The target is HslV, the ATP-dependent protease subunit from Escherichia coli: TTIVSVRRNGHVVIAGDGQATLGNTVMKGNVKKVRRLYNDKVIAGFAGGTADAFTLFELFERKLEMHQGHLVKAAVELAKDWRTDRMLRKLEALLAVADETASLIITGNGDVVQPENDLIAIGSGGPYAQAAARALLENTELSAREIAEKALDIAGDICIYTNHFHTIEELSYKA

The starting design is a 75-residue minibinder: DELERFYRRFEEIFRERTALFIRYYGIKDPSKFRPKPRFKDGGVIVDAYLEGNPALARRFKRWIEELFEAFKADQ

The site is a largely helical surface of HslV, bordered by loops and strands. The binder's first helix lies against target Thr55, Leu59, Met87 and Leu88, with charged partners nearby in Asp81, Asp85 and Lys90. Its second helix runs from target Glu58 and Glu65 past Phe54 to Thr50 and Ala51.

All structures and binding effects here are computed, and none is measured. Each variant is built on, and compared with, the best design so far, called the incumbent.

## Variant 1: position 19

With glutamate in place of Ala19, the design is predicted to bind better. This first-helix position touches target Met87 both before and after, so the contacts do not explain the gain, although an acid may suit the neighbourhood of target Arg86. Glu19 is carried forward.

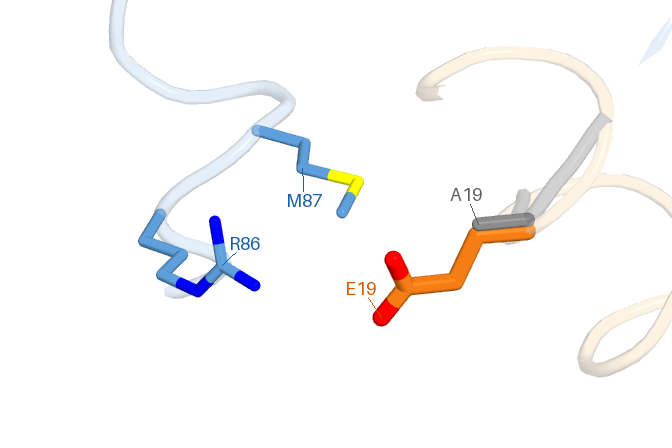
Glutamate in place of binder Ala19 near target Arg86 and Met87, with the old side chain gray, the new one orange and target residues blue. Each close-up shows one of several predicted models, with close polar atoms joined by dashes; the text counts only contacts that most of the models share.

## Variant 2: position 20

Tyrosine in place of Leu20 is predicted to bind far worse. The leucine nestles against target Met87 and Leu88, whereas the variant yields no reliable bound structure. A rigid ring with a polar tip probably fits this nonpolar patch poorly. Leu20 stays.

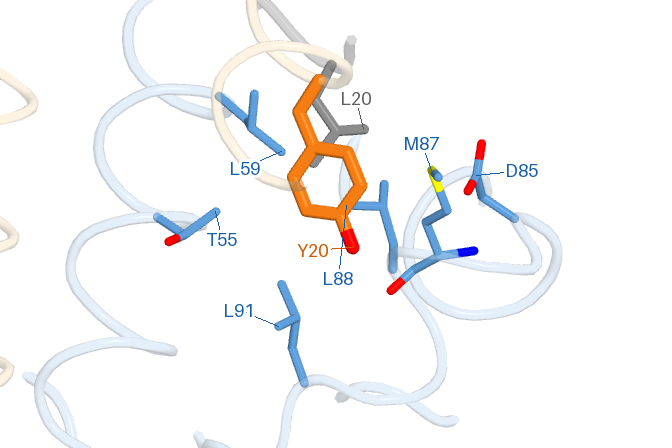
Tyrosine in place of binder Leu20, with target Leu59, Met87, Leu88 and Leu91.

## Variant 3: positions 24 and 74

Valine in place of Tyr24, together with asparagine in place of Asp74, is predicted to bind far worse, and the binder cannot be placed with confidence. In the incumbent, Tyr24 lies against target Leu59, Arg62 and Lys63 and hydrogen-bonds to Asp81. Binder Asp74 hydrogen-bonds to target Thr50 and the backbone of Thr50 and Ala51. Valine lacks tyrosine's reach and hydroxyl, and asparagine lacks aspartate's charge, so either could be responsible.

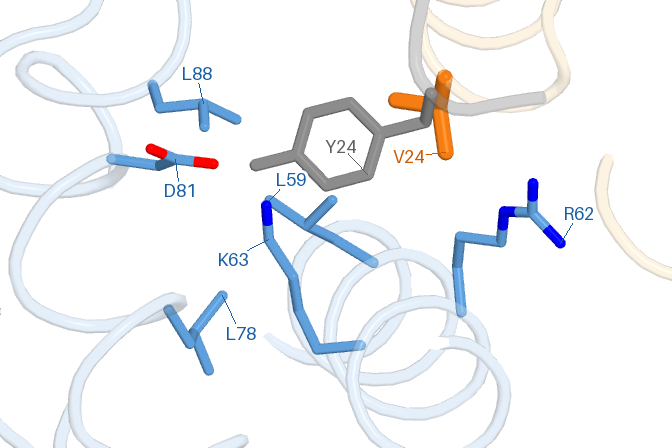
Valine in place of binder Tyr24, with target Leu59, Arg62, Lys63 and Asp81.

## Variant 4: positions 20 and 23

The design with isoleucine in place of Leu20 and histidine in place of Arg23 is predicted to bind worse. Ile20 keeps target Met87 and Leu88 and adds Leu59, but His23 exchanges a salt bridge to target Asp85 for contact with Met87. Binder Tyr24 also shifts its hydrogen bond from target Asp81 to Asp85 and loses side-chain contact with Arg62 and Lys63. These losses may outweigh the gains, which include a bridge from binder Arg17 to target Asp52.

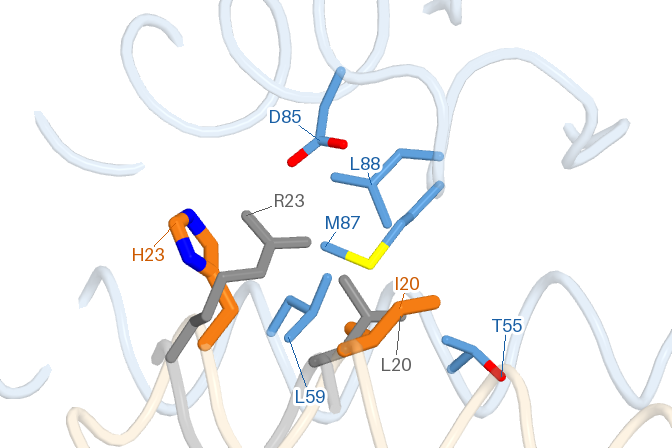
Isoleucine in place of binder Leu20 and histidine in place of Arg23, with target Leu59, Asp85, Met87 and Leu88.

## Variant 5: positions 16 and 20

Combining lysine in place of Glu16 with proline in place of Leu20 gives a design predicted to bind far worse, with no dependable model of the complex. Lysine puts a like charge where Glu16 pairs with target Lys90. Proline removes leucine's nonpolar reach and tends to disrupt helices. Both are plausible causes.

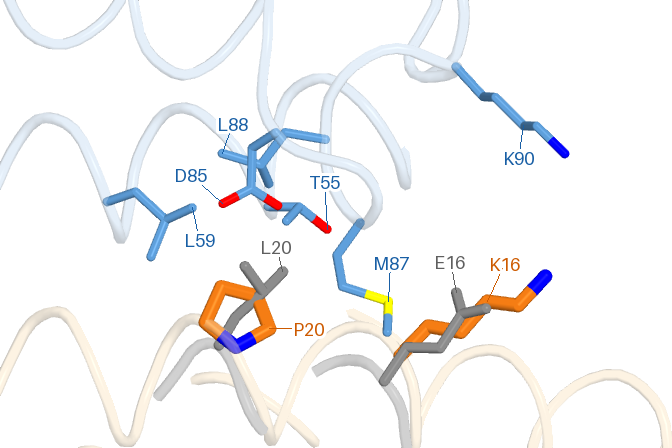
Lysine in place of binder Glu16 and proline in place of Leu20, with target Met87, Leu88 and Lys90.

## Variant 6: positions 20 and 67

Phenylalanine in place of Leu20, with alanine in place of Leu67, is predicted to bind far worse, and its position on the target is uncertain. The substitutions remove the leucines touching target Met87 and Leu88 from the first helix and Ala51 from the second. The resemblance to variant 2 suggests that position 20 disfavors aromatic rings, though Ala67 may contribute.

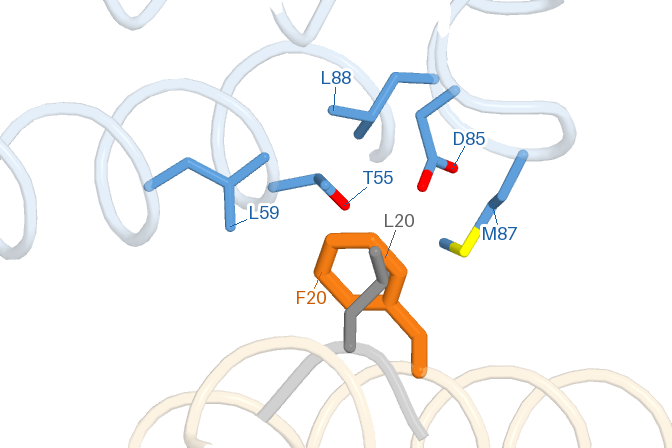
Phenylalanine in place of binder Leu20, with target Leu59, Met87 and Leu88.

## Variant 7: positions 17 and 70

With phenylalanine in place of Arg17 and serine in place of Ala70, the design is predicted to bind far worse. No credible binding arrangement emerges. Phenylalanine cannot reproduce the arginine's hydrogen bond to target Thr55, while serine adds a hydroxyl where the alanine sits close against target Thr50, Ala51 and Phe54. Their effects cannot be separated.

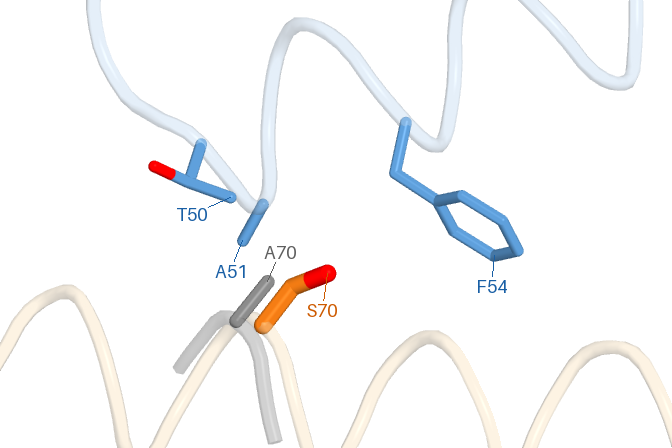
Serine in place of binder Ala70, with target Thr50, Ala51 and Phe54.

## Variant 8: positions 63 and 70

Phenylalanine in place of Trp63, paired with glycine in place of Ala70, is predicted to bind better. Phe63 retains contact with target Thr55 and Glu58 but loses tryptophan's hydrogen bond to the Phe54 backbone. Gly70 only grazes the alanine's former partners. Elsewhere, binder Arg17 gains a salt bridge to target Asp52, binder Phe21 reaches target Glu58, and binder Asp74 meets target Gly49. Smaller side chains may let the helices settle more favorably, and both substitutions enter the incumbent.

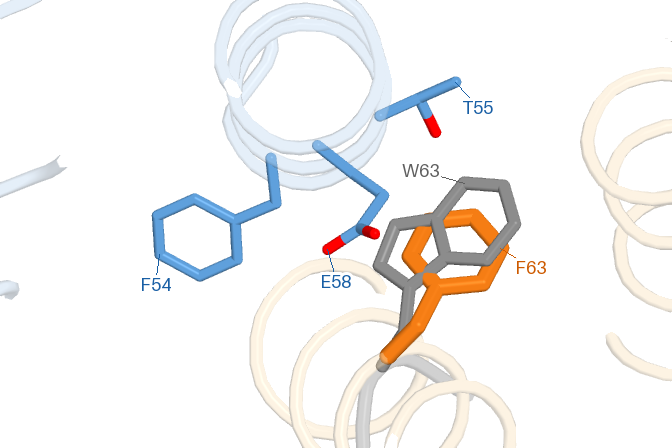
Phenylalanine in place of binder Trp63, with target Phe54, Thr55 and Glu58.

## Variant 9: positions 66 and 71

The variant with leucine in place of Glu66 and histidine in place of Phe71 is predicted to bind about as well as the incumbent. Position 66 trades a salt bridge to target Arg35 for nonpolar contact with Phe54, possibly an even exchange. Either ring at 71 only brushes target Ala51. Neither substitution is kept.

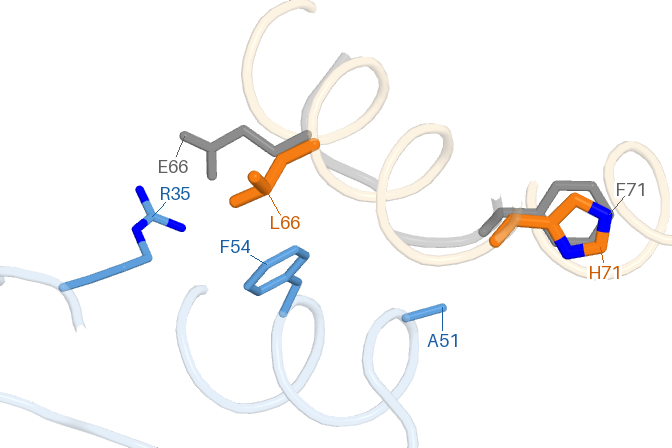
Leucine in place of binder Glu66 and histidine in place of Phe71, with target Arg35, Ala51 and Phe54.

## Variant 10: positions 66 and 67

Leucine in place of Glu66, now with valine in place of Leu67, leaves predicted binding essentially unchanged. Leu66 rests against target Arg35 and Phe54 without the salt bridge, and the shorter Val67 makes only slight contact with target Ala51 and Thr55. Binder Glu19 gains a bridge to target Arg86, while binder Phe21 leaves target Glu58. The changes appear to balance, and the incumbent stands.

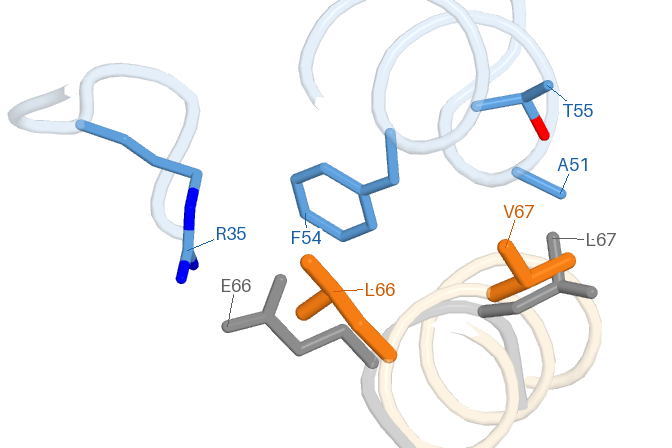
Leucine in place of binder Glu66 and valine in place of Leu67, with target Arg35, Ala51, Phe54 and Thr55.

## Variant 11: positions 21 and 71

With tyrosine in place of Phe21 and isoleucine in place of Phe71, the design is predicted to bind worse. Tyr21 adds a hydrogen bond to its existing partner, target Glu58, and position 71 remains marginal to target Ala51. Binder Glu16 gains contact with target Met87, but binder Arg17 loses its bridge to target Asp52, and binder Tyr24 loses side-chain contact with target Arg62. The new hydrogen bond may come at the expense of neighbouring interactions.

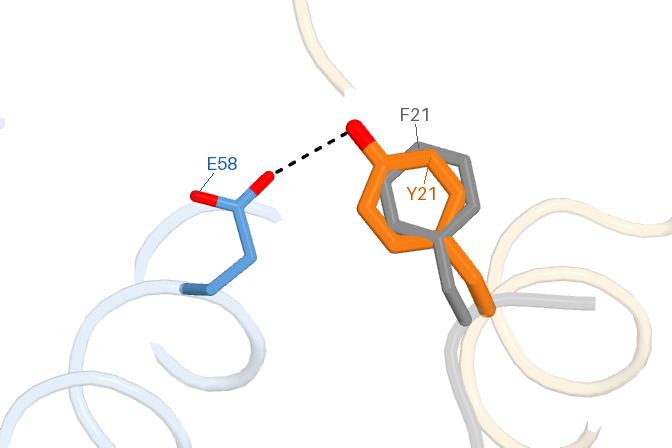
Tyrosine in place of binder Phe21, with target Glu58.

## Variant 12: positions 13 and 67

Methionine in place of Ile13, along with valine in place of Leu67, is predicted to bind better. Ile13 has no consistent target contact, but the longer, flexible methionine reaches target Ala51 as Val67 withdraws from it. Binder Phe21 again leaves target Glu58. Since Val67 brings no net gain in variant 10, Met13 may be what helps, although it is not tested alone. Both are carried forward.

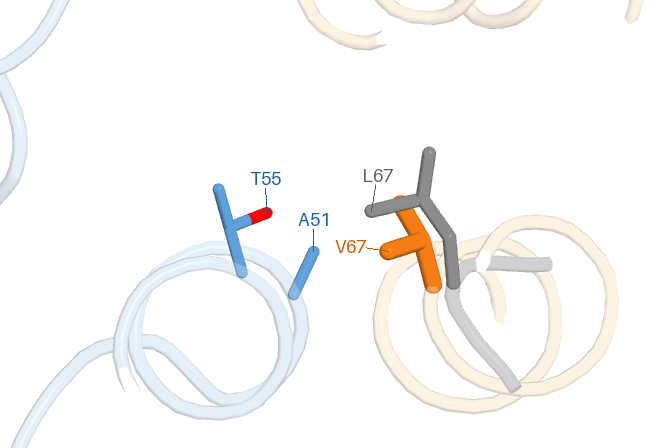
Valine in place of binder Leu67, with target Ala51 and Thr55.

## Variant 13: positions 17 and 74

Leucine in place of Arg17 and glutamine in place of Asp74 together are predicted to bind worse. Leu17 touches target Thr55 and Met87 but gives up the Asp52 salt bridge and Thr55 hydrogen bond. Gln74 keeps the hydrogen bond to the target's Ala51 backbone and loses those to Thr50. Binder Met13 also leaves target Ala51. New nonpolar contacts from binder Leu20 and Val67 apparently fail to compensate.

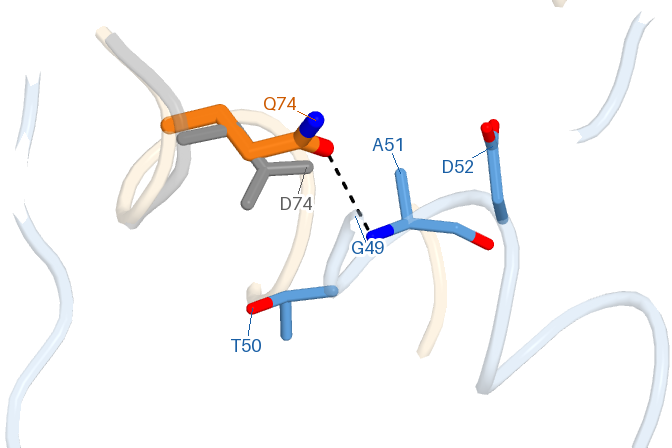
Glutamine in place of binder Asp74, with target Gly49, Thr50, Ala51 and Asp52.

## Variant 14: positions 59 and 69

A design carrying histidine in place of Arg59 and methionine in place of Glu69 is predicted to bind worse. The arginine forms salt bridges with target Glu58 and Glu65, whereas the shorter, mostly neutral histidine engages only Glu58, through contact and a hydrogen bond. Position 69 loses a glancing contact with target Lys28, and binder Tyr24 sits less closely against target Asp81. The lost charge pairing is the likeliest explanation.

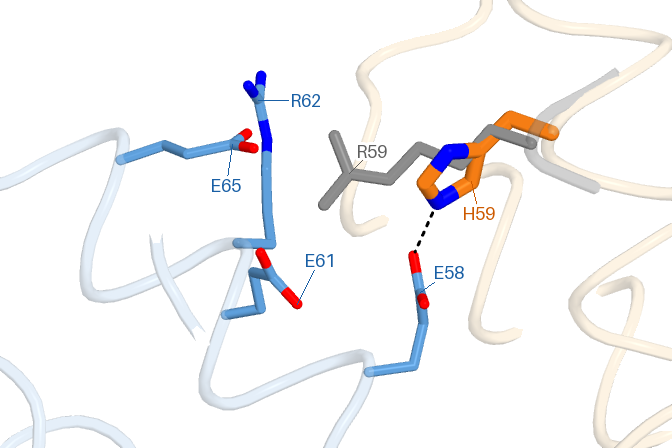
Histidine in place of binder Arg59, with target Glu58, Glu61, Arg62 and Glu65.

## Variant 15: positions 16 and 24

Aspartate in place of Glu16, with arginine in place of Tyr24, is predicted to bind far worse. The shorter Asp16 loses the bridge to target Lys90 and scarcely reaches Met87. Arg24 forms salt bridges with target Asp81 and Asp85, but brings its positive charge near Lys63 and loses tyrosine's Leu88 contact and backbone hydrogen bond to Arg62. Repulsion and lost contacts probably outweigh the new bridges.

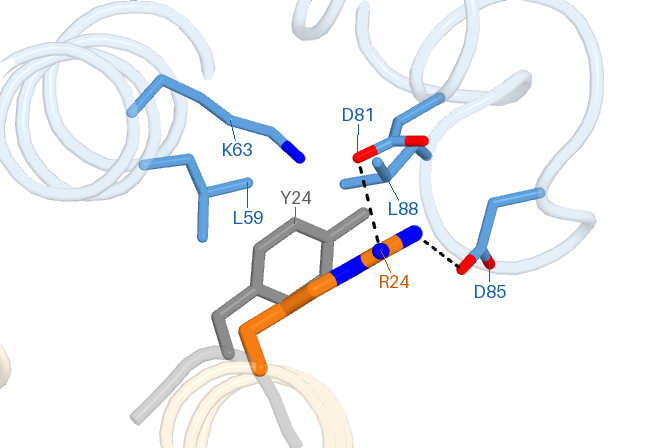
Arginine in place of binder Tyr24, with target Leu59, Lys63, Asp81, Asp85 and Leu88.

## The final design

Variant 12 is the best overall, carrying Met13, Glu19, Phe63, Val67 and Gly70. It has a confidently modelled interface and is predicted to bind far better than the starting design.

Its sequence is: DELERFYRRFEEMFRERTELFIRYYGIKDPSKFRPKPRFKDGGVIVDAYLEGNPALARRFKRFIEEVFEGFKADQ

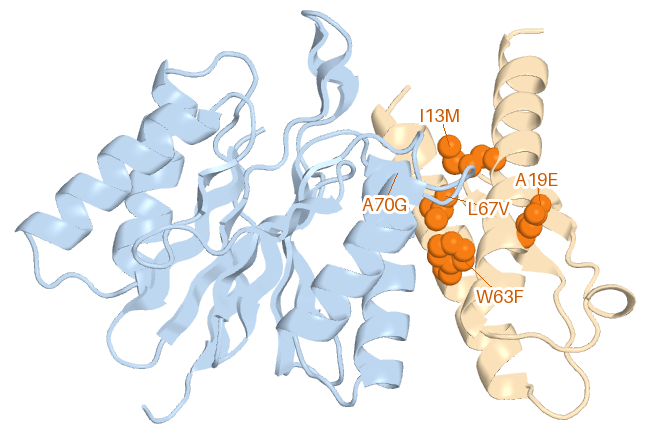
The final complex, with the target pale blue, the binder pale orange and side chains that differ from the start as orange spheres.

## What the target wants

On the binder's first helix, the predictions favor leucine at 20 against target Met87 and Leu88, and tyrosine at 24 spanning target Leu59, Lys63 and Asp81. Around these, they favor long, complementary charged side chains: binder Glu16 for target Lys90, Arg17 for Asp52 and Arg23 for Asp85. Glutamate at 19 improves predicted binding, as does methionine at 13 when paired with valine at 67.

On the second helix, they favor binder Arg59 facing target Glu58 and Glu65, the smaller Phe63 and Gly70 as a pair, and Asp74 hydrogen-bonding to target Thr50 and Ala51. Position 66 appears to accept either glutamate or leucine.

The predictions argue against rings or proline at 20, valine or arginine at 24, and giving up the charges at 16, 17, 23, 59 or 74. Apart from Tyr20, these cautions rest on paired substitutions, so individual contributions remain uncertain.